A surface that mixes charged and nonpolar side chains poses a double problem: a binder must cover the nonpolar groups while replacing the water it strips from the charged ones. The site considered here, on a DUF6782 domain-containing protein from Actinomyces, is of this kind, with acidic, basic and aliphatic residues spread over helices and the adjoining strand and loops.

The target sequence is: MIDPVDRRESALLAVAHSYGVTVHRADLLPGERGRFEASQSRILISRGLTVGQEVATLAHEVVHARRGDDGHQEAAVERFVDEEAARLIITAAAYRDAEQVEGPDLWGIARHLDVTPGLVLAWQRAARRLPAILAS

The starting binder is a nanobody with the sequence: QVQLVEYGGGSVQAGGYLRLSCVASGSIFTGARMGWYRQAPGKERELVASISYLGRTKYADSVKGRFTISRDNAKNTVYLQMNSLKPEDTAVYYCAARRVYNLDKLYWGQGTQVTVSS

Structure prediction before any mutation:
């Protein structure tokens, strides 16, 4: 009965709001999916995104908001932000279930989890850094 | 406790239009998927259209292309623009809010009658 997309959206919105950050739909620059504007305490999400792109983008901007990032960030910071965004919305159990069904097919896993391939890669990088999640 | 209030119902001729609105309390509206349901006499209540907080829409097949749901988050208001109305659209229309994060709960308005004459 609960739409999984709505559940993830609501959770991310709640996190943003806990930082005093509002979330809005906006027309952004070509190719720009989202932006955190620290001076105005707001997240902007582009129109026309797929469900998976929207979830990944919102998670990414929520992490910027948590960190208090202002303006452009270096690639290493952006990579870290992606890894943290992946941890916000992909659980180890969900990833394992997706991989069992889809095999090592990156696009299949992303489709199964309803996220982007980039976010799946970020999750995989984070999991290699923290293998204890899988060692129970 | 009146938490959702519908406006805009009434009687129109077939081919006509109506615009429904629903004002919700901010504590229910924020983050919620808002929707319109309808119930004709002798039938089960059915989803007509819904819209997520960030604007993702869903429509019943019977209304696609004729009805448009929208929301104004600053006013805690959701709208249903109903064009090209048909007698089979006659029903009580209910505003609904689905809050998911803390507790999956569905809130209903009192309903507004829409009657389409042939």
């Amino acid at each position: 009965m609960i739409d999984p997309v709505d559940r993830r959206e609501s959770a991310l919105l709640a996190v943003a709001h806990s930082y005093g950050v509002t979330v809005h739909r906006a027309d952004l620059l070509p190719g720009e999916r989202g932006r955190f504007e620290a001076s105005q305490s707001r997240i902007l999400i582009s129109r026309g995104l797929t469900v998976g792109q929207e979830v990944a983008t919102l998670a990414h901007e929520v992490v910027h908001a948590r960190r208090g990032d202002d303006g452009h960030q270096e690639a290493a910071v952006e990579r870290f932000v992606d890894e943290e965004a992946a941890r916000l919305i992909i659980t180890a159990a969900a990833y394992r279930d997706a991989e069992q069904v889809e095999g090592p097919d990156l696009w299949g896993i992303a489709r199964h989890l309803d996220v982007t391939p980039g976010l799946v890669l970020a999750w995989q990088r984070a999991a290699r850094r923290l293998p204890a999640i899988l060692a129970s | 406790q009146v938490q959702l209030v519908e406006y805009g119902g009434g009687s129109v001729q077939a081919g006509g239009y109506l615009r429904l609105s629903c004002v919700a309390s901010g504590s229910i509206f924020t983050g919620a998927r808002m929707g319109w349901y309808r119930q004709a006499p002798g039938k089960e209540r059915e989803l007509v259209a819904s819209i997520s907080y960030l604007g993702r829409t869903k429509y019943a097949d019977s209304v696609k292309g004729r009805f448009t749901i929208s929301r104004d988050n600053a006013k805690n208001t959701v709208y249903l623009q109903m064009n090209s109305l048909k007698p089979e659209d006659t029903a009580v229309y209910y505003c609904a809010a689905r809050r998911v994060y803390n507790l999956d709960k569905l809130y209903w308005g009192q309903g507004t009658q829409v009657t389409v004459s042939s």

Every binding effect described here, like every structure, is computed rather than measured. Numbering is sequential along each chain and follows no antibody scheme. Each candidate carries substitutions in the binder and is compared with the parent sequence, the best design up to that point.

The first candidate carries Y101Q in CDR3. The starting design cannot be placed reliably on the target, so the tyrosine has no known partners. The substitution is predicted to be neutral, and the parent sequence stays. The placement remains uncertain with glutamine.

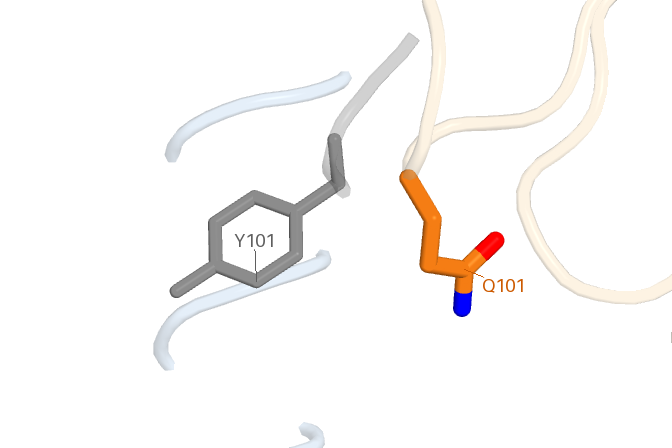
Y101Q, with the old side chain gray and the new one orange; target residues, blue in other close-ups, are too distant to be drawn. Each close-up shows one of several predicted models, with close polar atoms joined by dashes; the description keeps to bonds found in a majority of the models.

S52D puts a negative charge in CDR2, replacing a serine whose contacts are likewise unknown. This candidate is predicted to bind worse and is dropped. It has no dependable pose from which to infer a cause.

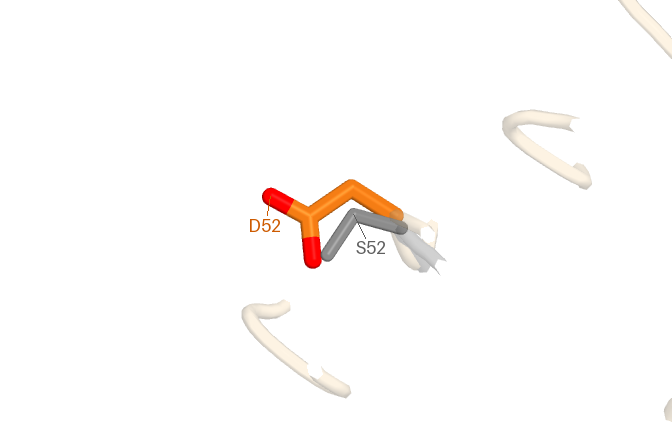
S52D, with no target residue near enough to be drawn.

Also in CDR2, L54N exchanges a leucine with no assignable contacts for a polar amide of similar size. The change is expected to hurt, and leucine is kept. Lost nonpolar surface may matter, but the modelled complex is too uncertain to show it.

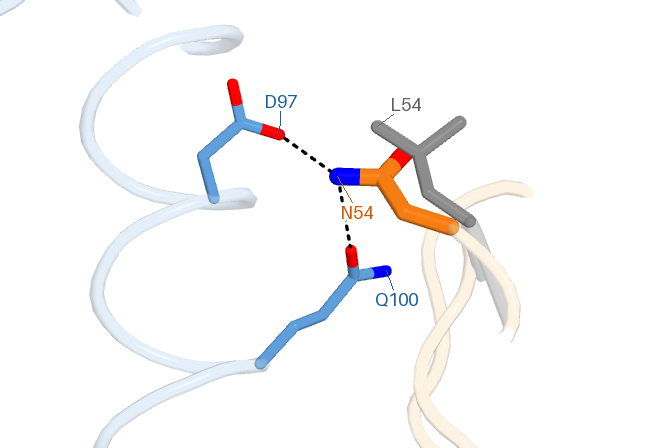
L54N, with target residues D97 and Q100.

T30I replaces a CDR1 threonine, again without known partners, with a larger and wholly nonpolar side chain. The result is a better predicted binder and becomes the parent sequence. The complex now has a credible pose, in which binder I30 rests against target H17. Isoleucine plausibly offers the histidine ring more surface without burying a hydroxyl.

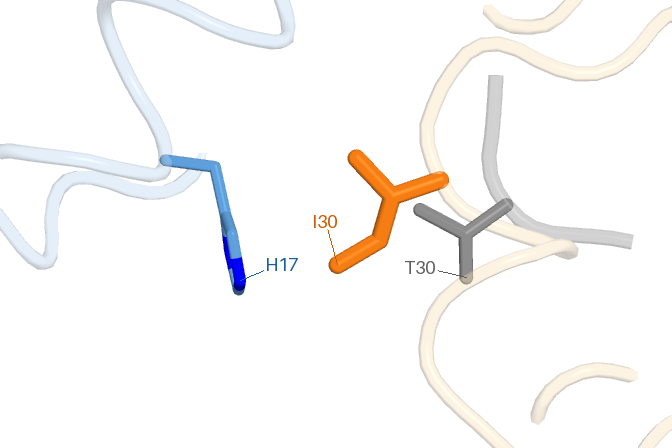
T30I, with target residue H17.

In this pose binder S52 only grazes target D6 and E9, and S52N lengthens it. The substitution is predicted to be beneficial and is carried forward. The asparagine hydrogen-bonds to target D6 and lies against E9, while the backbone of binder Y53 gains a hydrogen bond to that glutamate. Binder R56 gives up target V5 and its salt bridges with D6 and E9, bonding instead to the backbone of target L49, near the like charge of R25. A neutral hydrogen-bond donor seems to suit this acidic patch, which might have repelled the earlier aspartate.

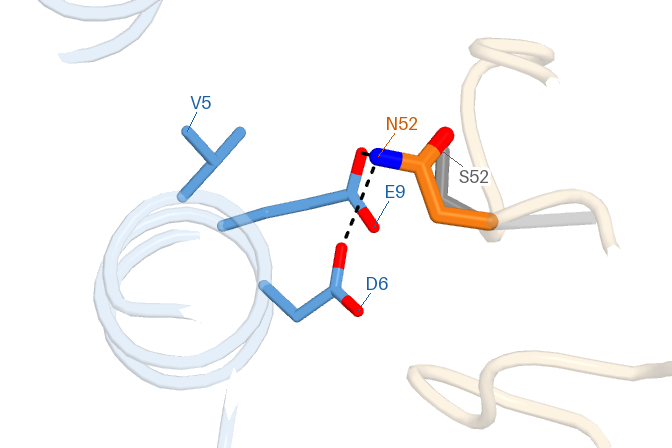
S52N, with target residues V5, D6 and E9.

L54V shortens a residue that touches target E9 and E54 and whose backbone hydrogen-bonds to target E9 and R25. The candidate is predicted to bind far worse and is set aside. No reliable pose survives. Valine has less reach and branches next to the main chain, which may disturb both the packing and the backbone bonds.

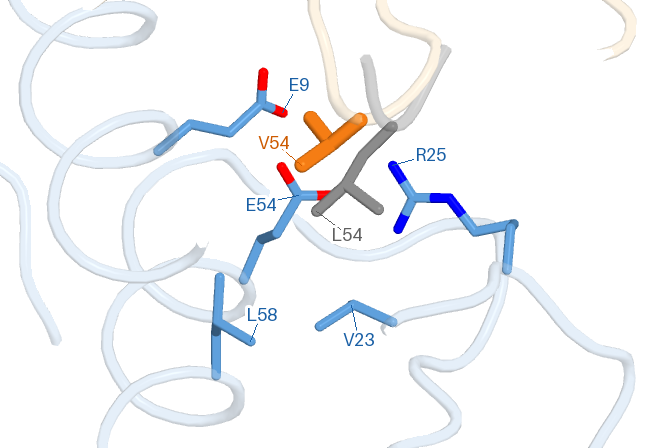
L54V, with target residues E9, V23, R25, E54 and L58.

V100F enlarges a CDR3 valine nestled against target I2, R7 and S10. This is expected to hurt greatly, so valine stays. The binder can no longer be placed with confidence, perhaps because the ring is too large for the space.

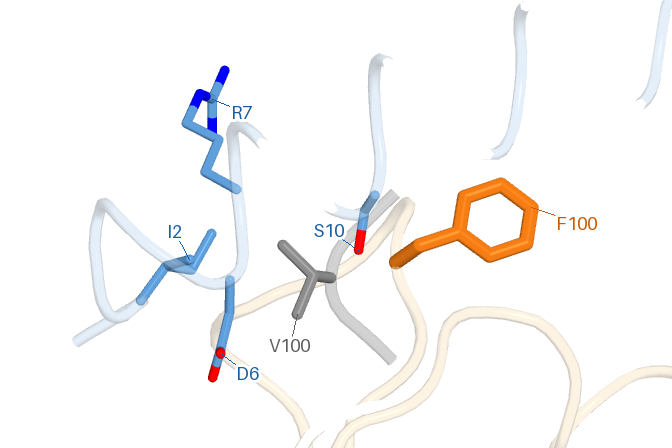
V100F, with target residues I2, D6, R7 and S10.

G31D and L54I are made together. The backbone of the CDR1 glycine hydrogen-bonds to target S10, and the leucine engages target E9, R25 and E54. The pair is predicted to be strongly deleterious and is discarded. The pose becomes uncertain, and neither substitution can be blamed alone, although isoleucine shares valine's branching near the backbone.

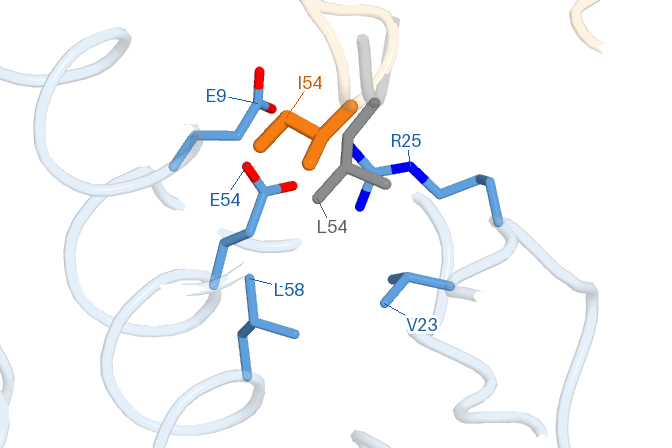
L54I, with target residues E9, V23, R25, E54 and L58.

V100D places a carboxylate where valine meets target I2, R7 and S10. This candidate is a much poorer predicted binder and is not retained. It has no trustworthy contacts to examine, but partly burying a charge is probably costly. Together with the phenylalanine result, this suggests a need for a compact, nonpolar side chain.

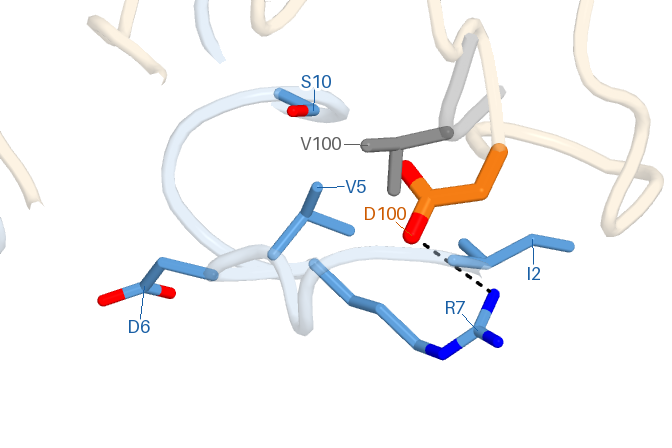
V100D, with target residues I2, V5, D6, R7 and S10.

G31L and A32G together shift the CDR1 glycine along by one position. In the parent sequence, G31 makes its backbone bond to target S10, and A32 has no lasting contact. The candidate is predicted to bind far better and becomes the parent sequence. Neither new residue touches the target consistently, so direct contacts do not explain the gain. Elsewhere, binder Y53 now packs against target V23 and hydrogen-bonds to its backbone, binder R98 takes over target I2 from binder V100 and D104, and binder L54 stops packing against target E9. The pair may reshape CDR1 and let the neighbouring loops settle differently, but the two contributions cannot be separated.

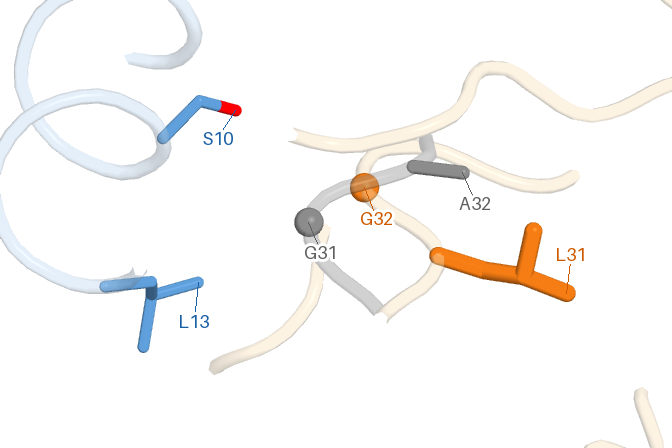
G31L and A32G, with target residues S10 and L13.

L54V is tested in this new background, where the leucine keeps its backbone bonds to target E9 and R25 and leans on target E54. The substitution is predicted to be highly deleterious and is rejected. Once more the pose is unresolved. Since asparagine also fared poorly, the position appears to need both the shape and the nonpolar character of leucine.

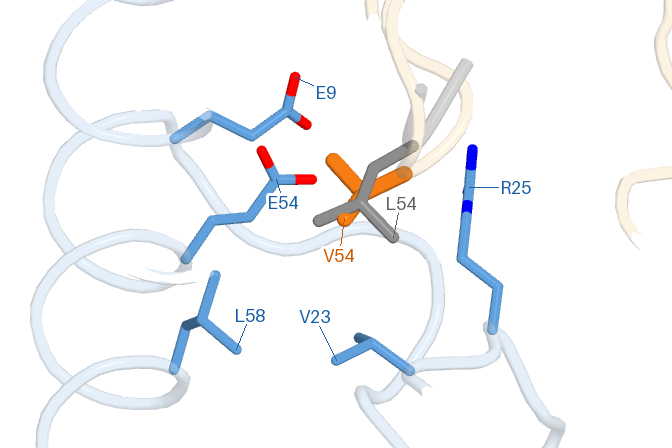
L54V, shown among target residues E9, V23, R25, E54 and L58.

R56L removes the charge from a CDR2 arginine that forms a salt bridge with target E54, hydrogen-bonds to the backbone of target L49 and T50, touches V51 and lies near R25. The change is expected to hurt severely, and arginine remains. Leucine preserves only the contact with target V51, so the lost polar bonds probably outweigh any relief from repulsion by R25.

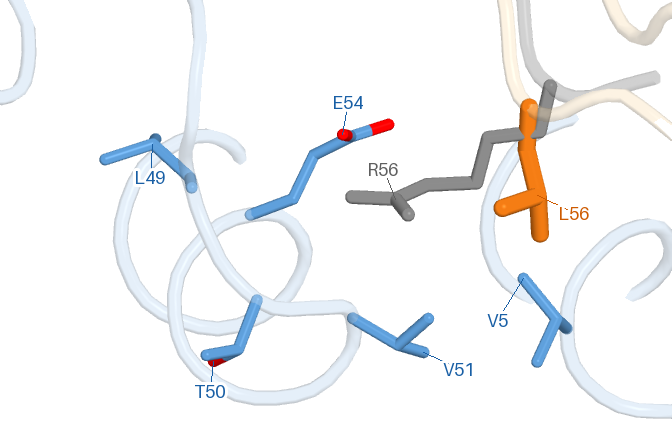
R56L, with target residues V5, L49, T50, V51 and E54.

R56K keeps the positive charge but substitutes an amine for the guanidinium bonded to target L49, T50 and E54. This too is a far poorer predicted binder, and it is dropped. With lysine the binder has no settled position. Charge alone seems insufficient, presumably because arginine can donate hydrogen bonds across a wider span.

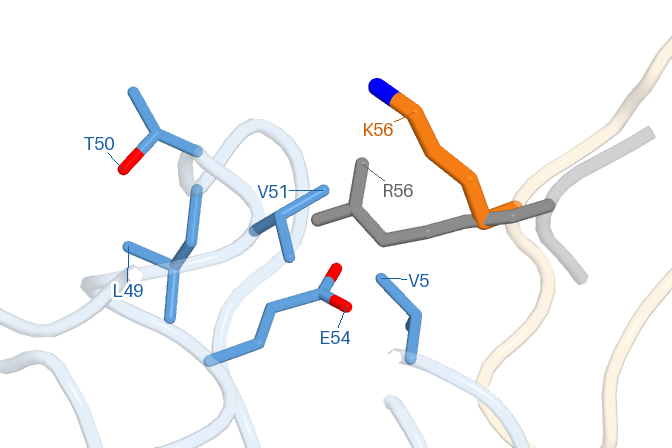
R56K, with target residues V5, L49, T50, V51 and E54.

I28T introduces a hydroxyl at a CDR1 position with no persistent target contact. Predicted binding is essentially unchanged, and the parent sequence stands. Threonine makes no steady contact either, which would explain the indifference.

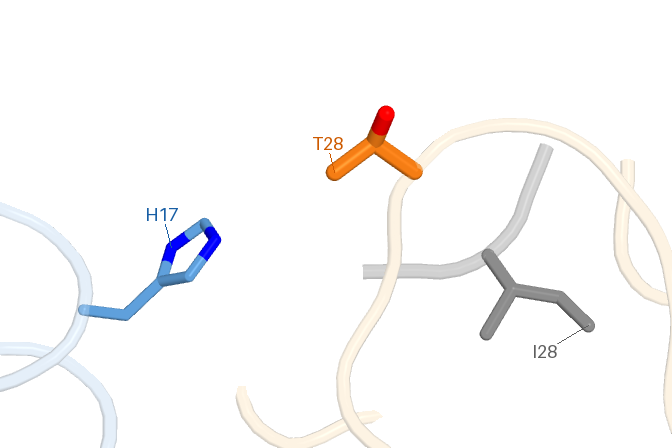
I28T, with target residue H17.

R33A and Y101W alter CDR1 and CDR3 at once. Binder R33 lies against target D6 and forms a salt bridge with it, while binder Y101 touches target A14. The combination is predicted to bind much worse and is not adopted. It yields no reliable pose. Loss of the salt bridge is a plausible cause, but the bulk of tryptophan cannot be excluded.

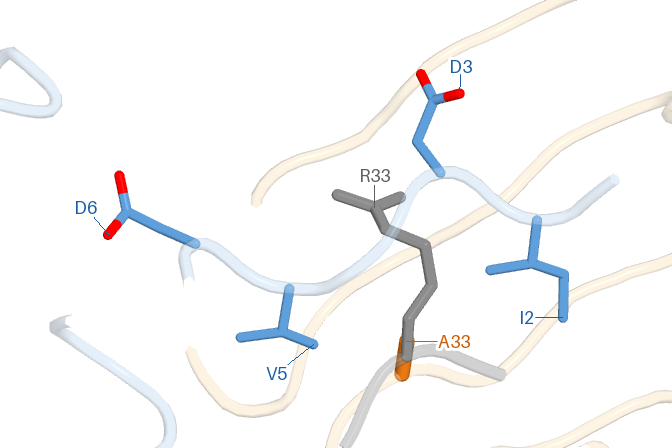
R33A, with target residues I2, D3, V5 and D6.

Y101R replaces the ring that touches target A14 with a flexible, charged side chain. It is expected neither to help nor to hurt, and tyrosine is retained. The arginine hydrogen-bonds to target H17, apparently trading one contact for another of similar worth.

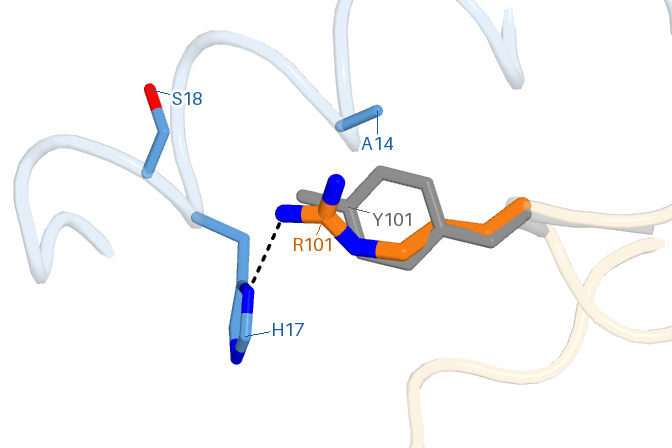
Y101R, with target residues A14, H17 and S18.

The best design overall carries T30I, G31L, A32G and S52N. It is predicted to bind far better than the starting nanobody, and its interface is modelled with confidence.

Its sequence is: QVQLVEYGGGSVQAGGYLRLSCVASGSIFILGRMGWYRQAPGKERELVASINYLGRTKYADSVKGRFTISRDNAKNTVYLQMNSLKPEDTAVYYCAARRVYNLDKLYWGQGTQVTVSS

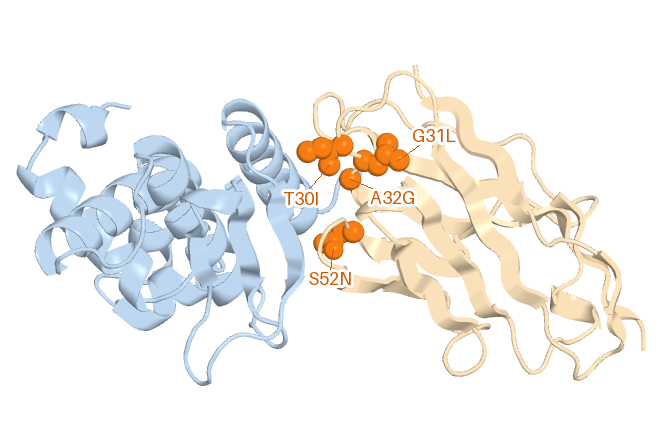
The whole final complex, with the target pale blue, the binder pale orange and the side chains that differ from the start as orange spheres.

The predictions favor a binder that meets the target's acidic residues with hydrogen-bond donors and positive charges: a neutral amide at position 52 for target D6 and E9, and arginine at 56 for target E54 and the nearby backbone. Binder R33 and K58 add salt bridges to target D6 and D3, and binder Y53 spans target E9, L13 and V23, although none of these three is varied alone.

For packing, they favor isoleucine at binder position 30 against target H17, leucine at 54, and a compact valine at 100 against target S10, L13 and A14, with binder R98 and L103 covering target I2. Leucine at 31 and glycine at 32 are favored as a pair, probably indirectly, while positions 28 and 101 tolerate the single substitutions tried. The changes to avoid are an acid at 52, a shorter or polar side chain at 54, bulk or negative charge at 100, and replacement of the arginine at 56, even by lysine.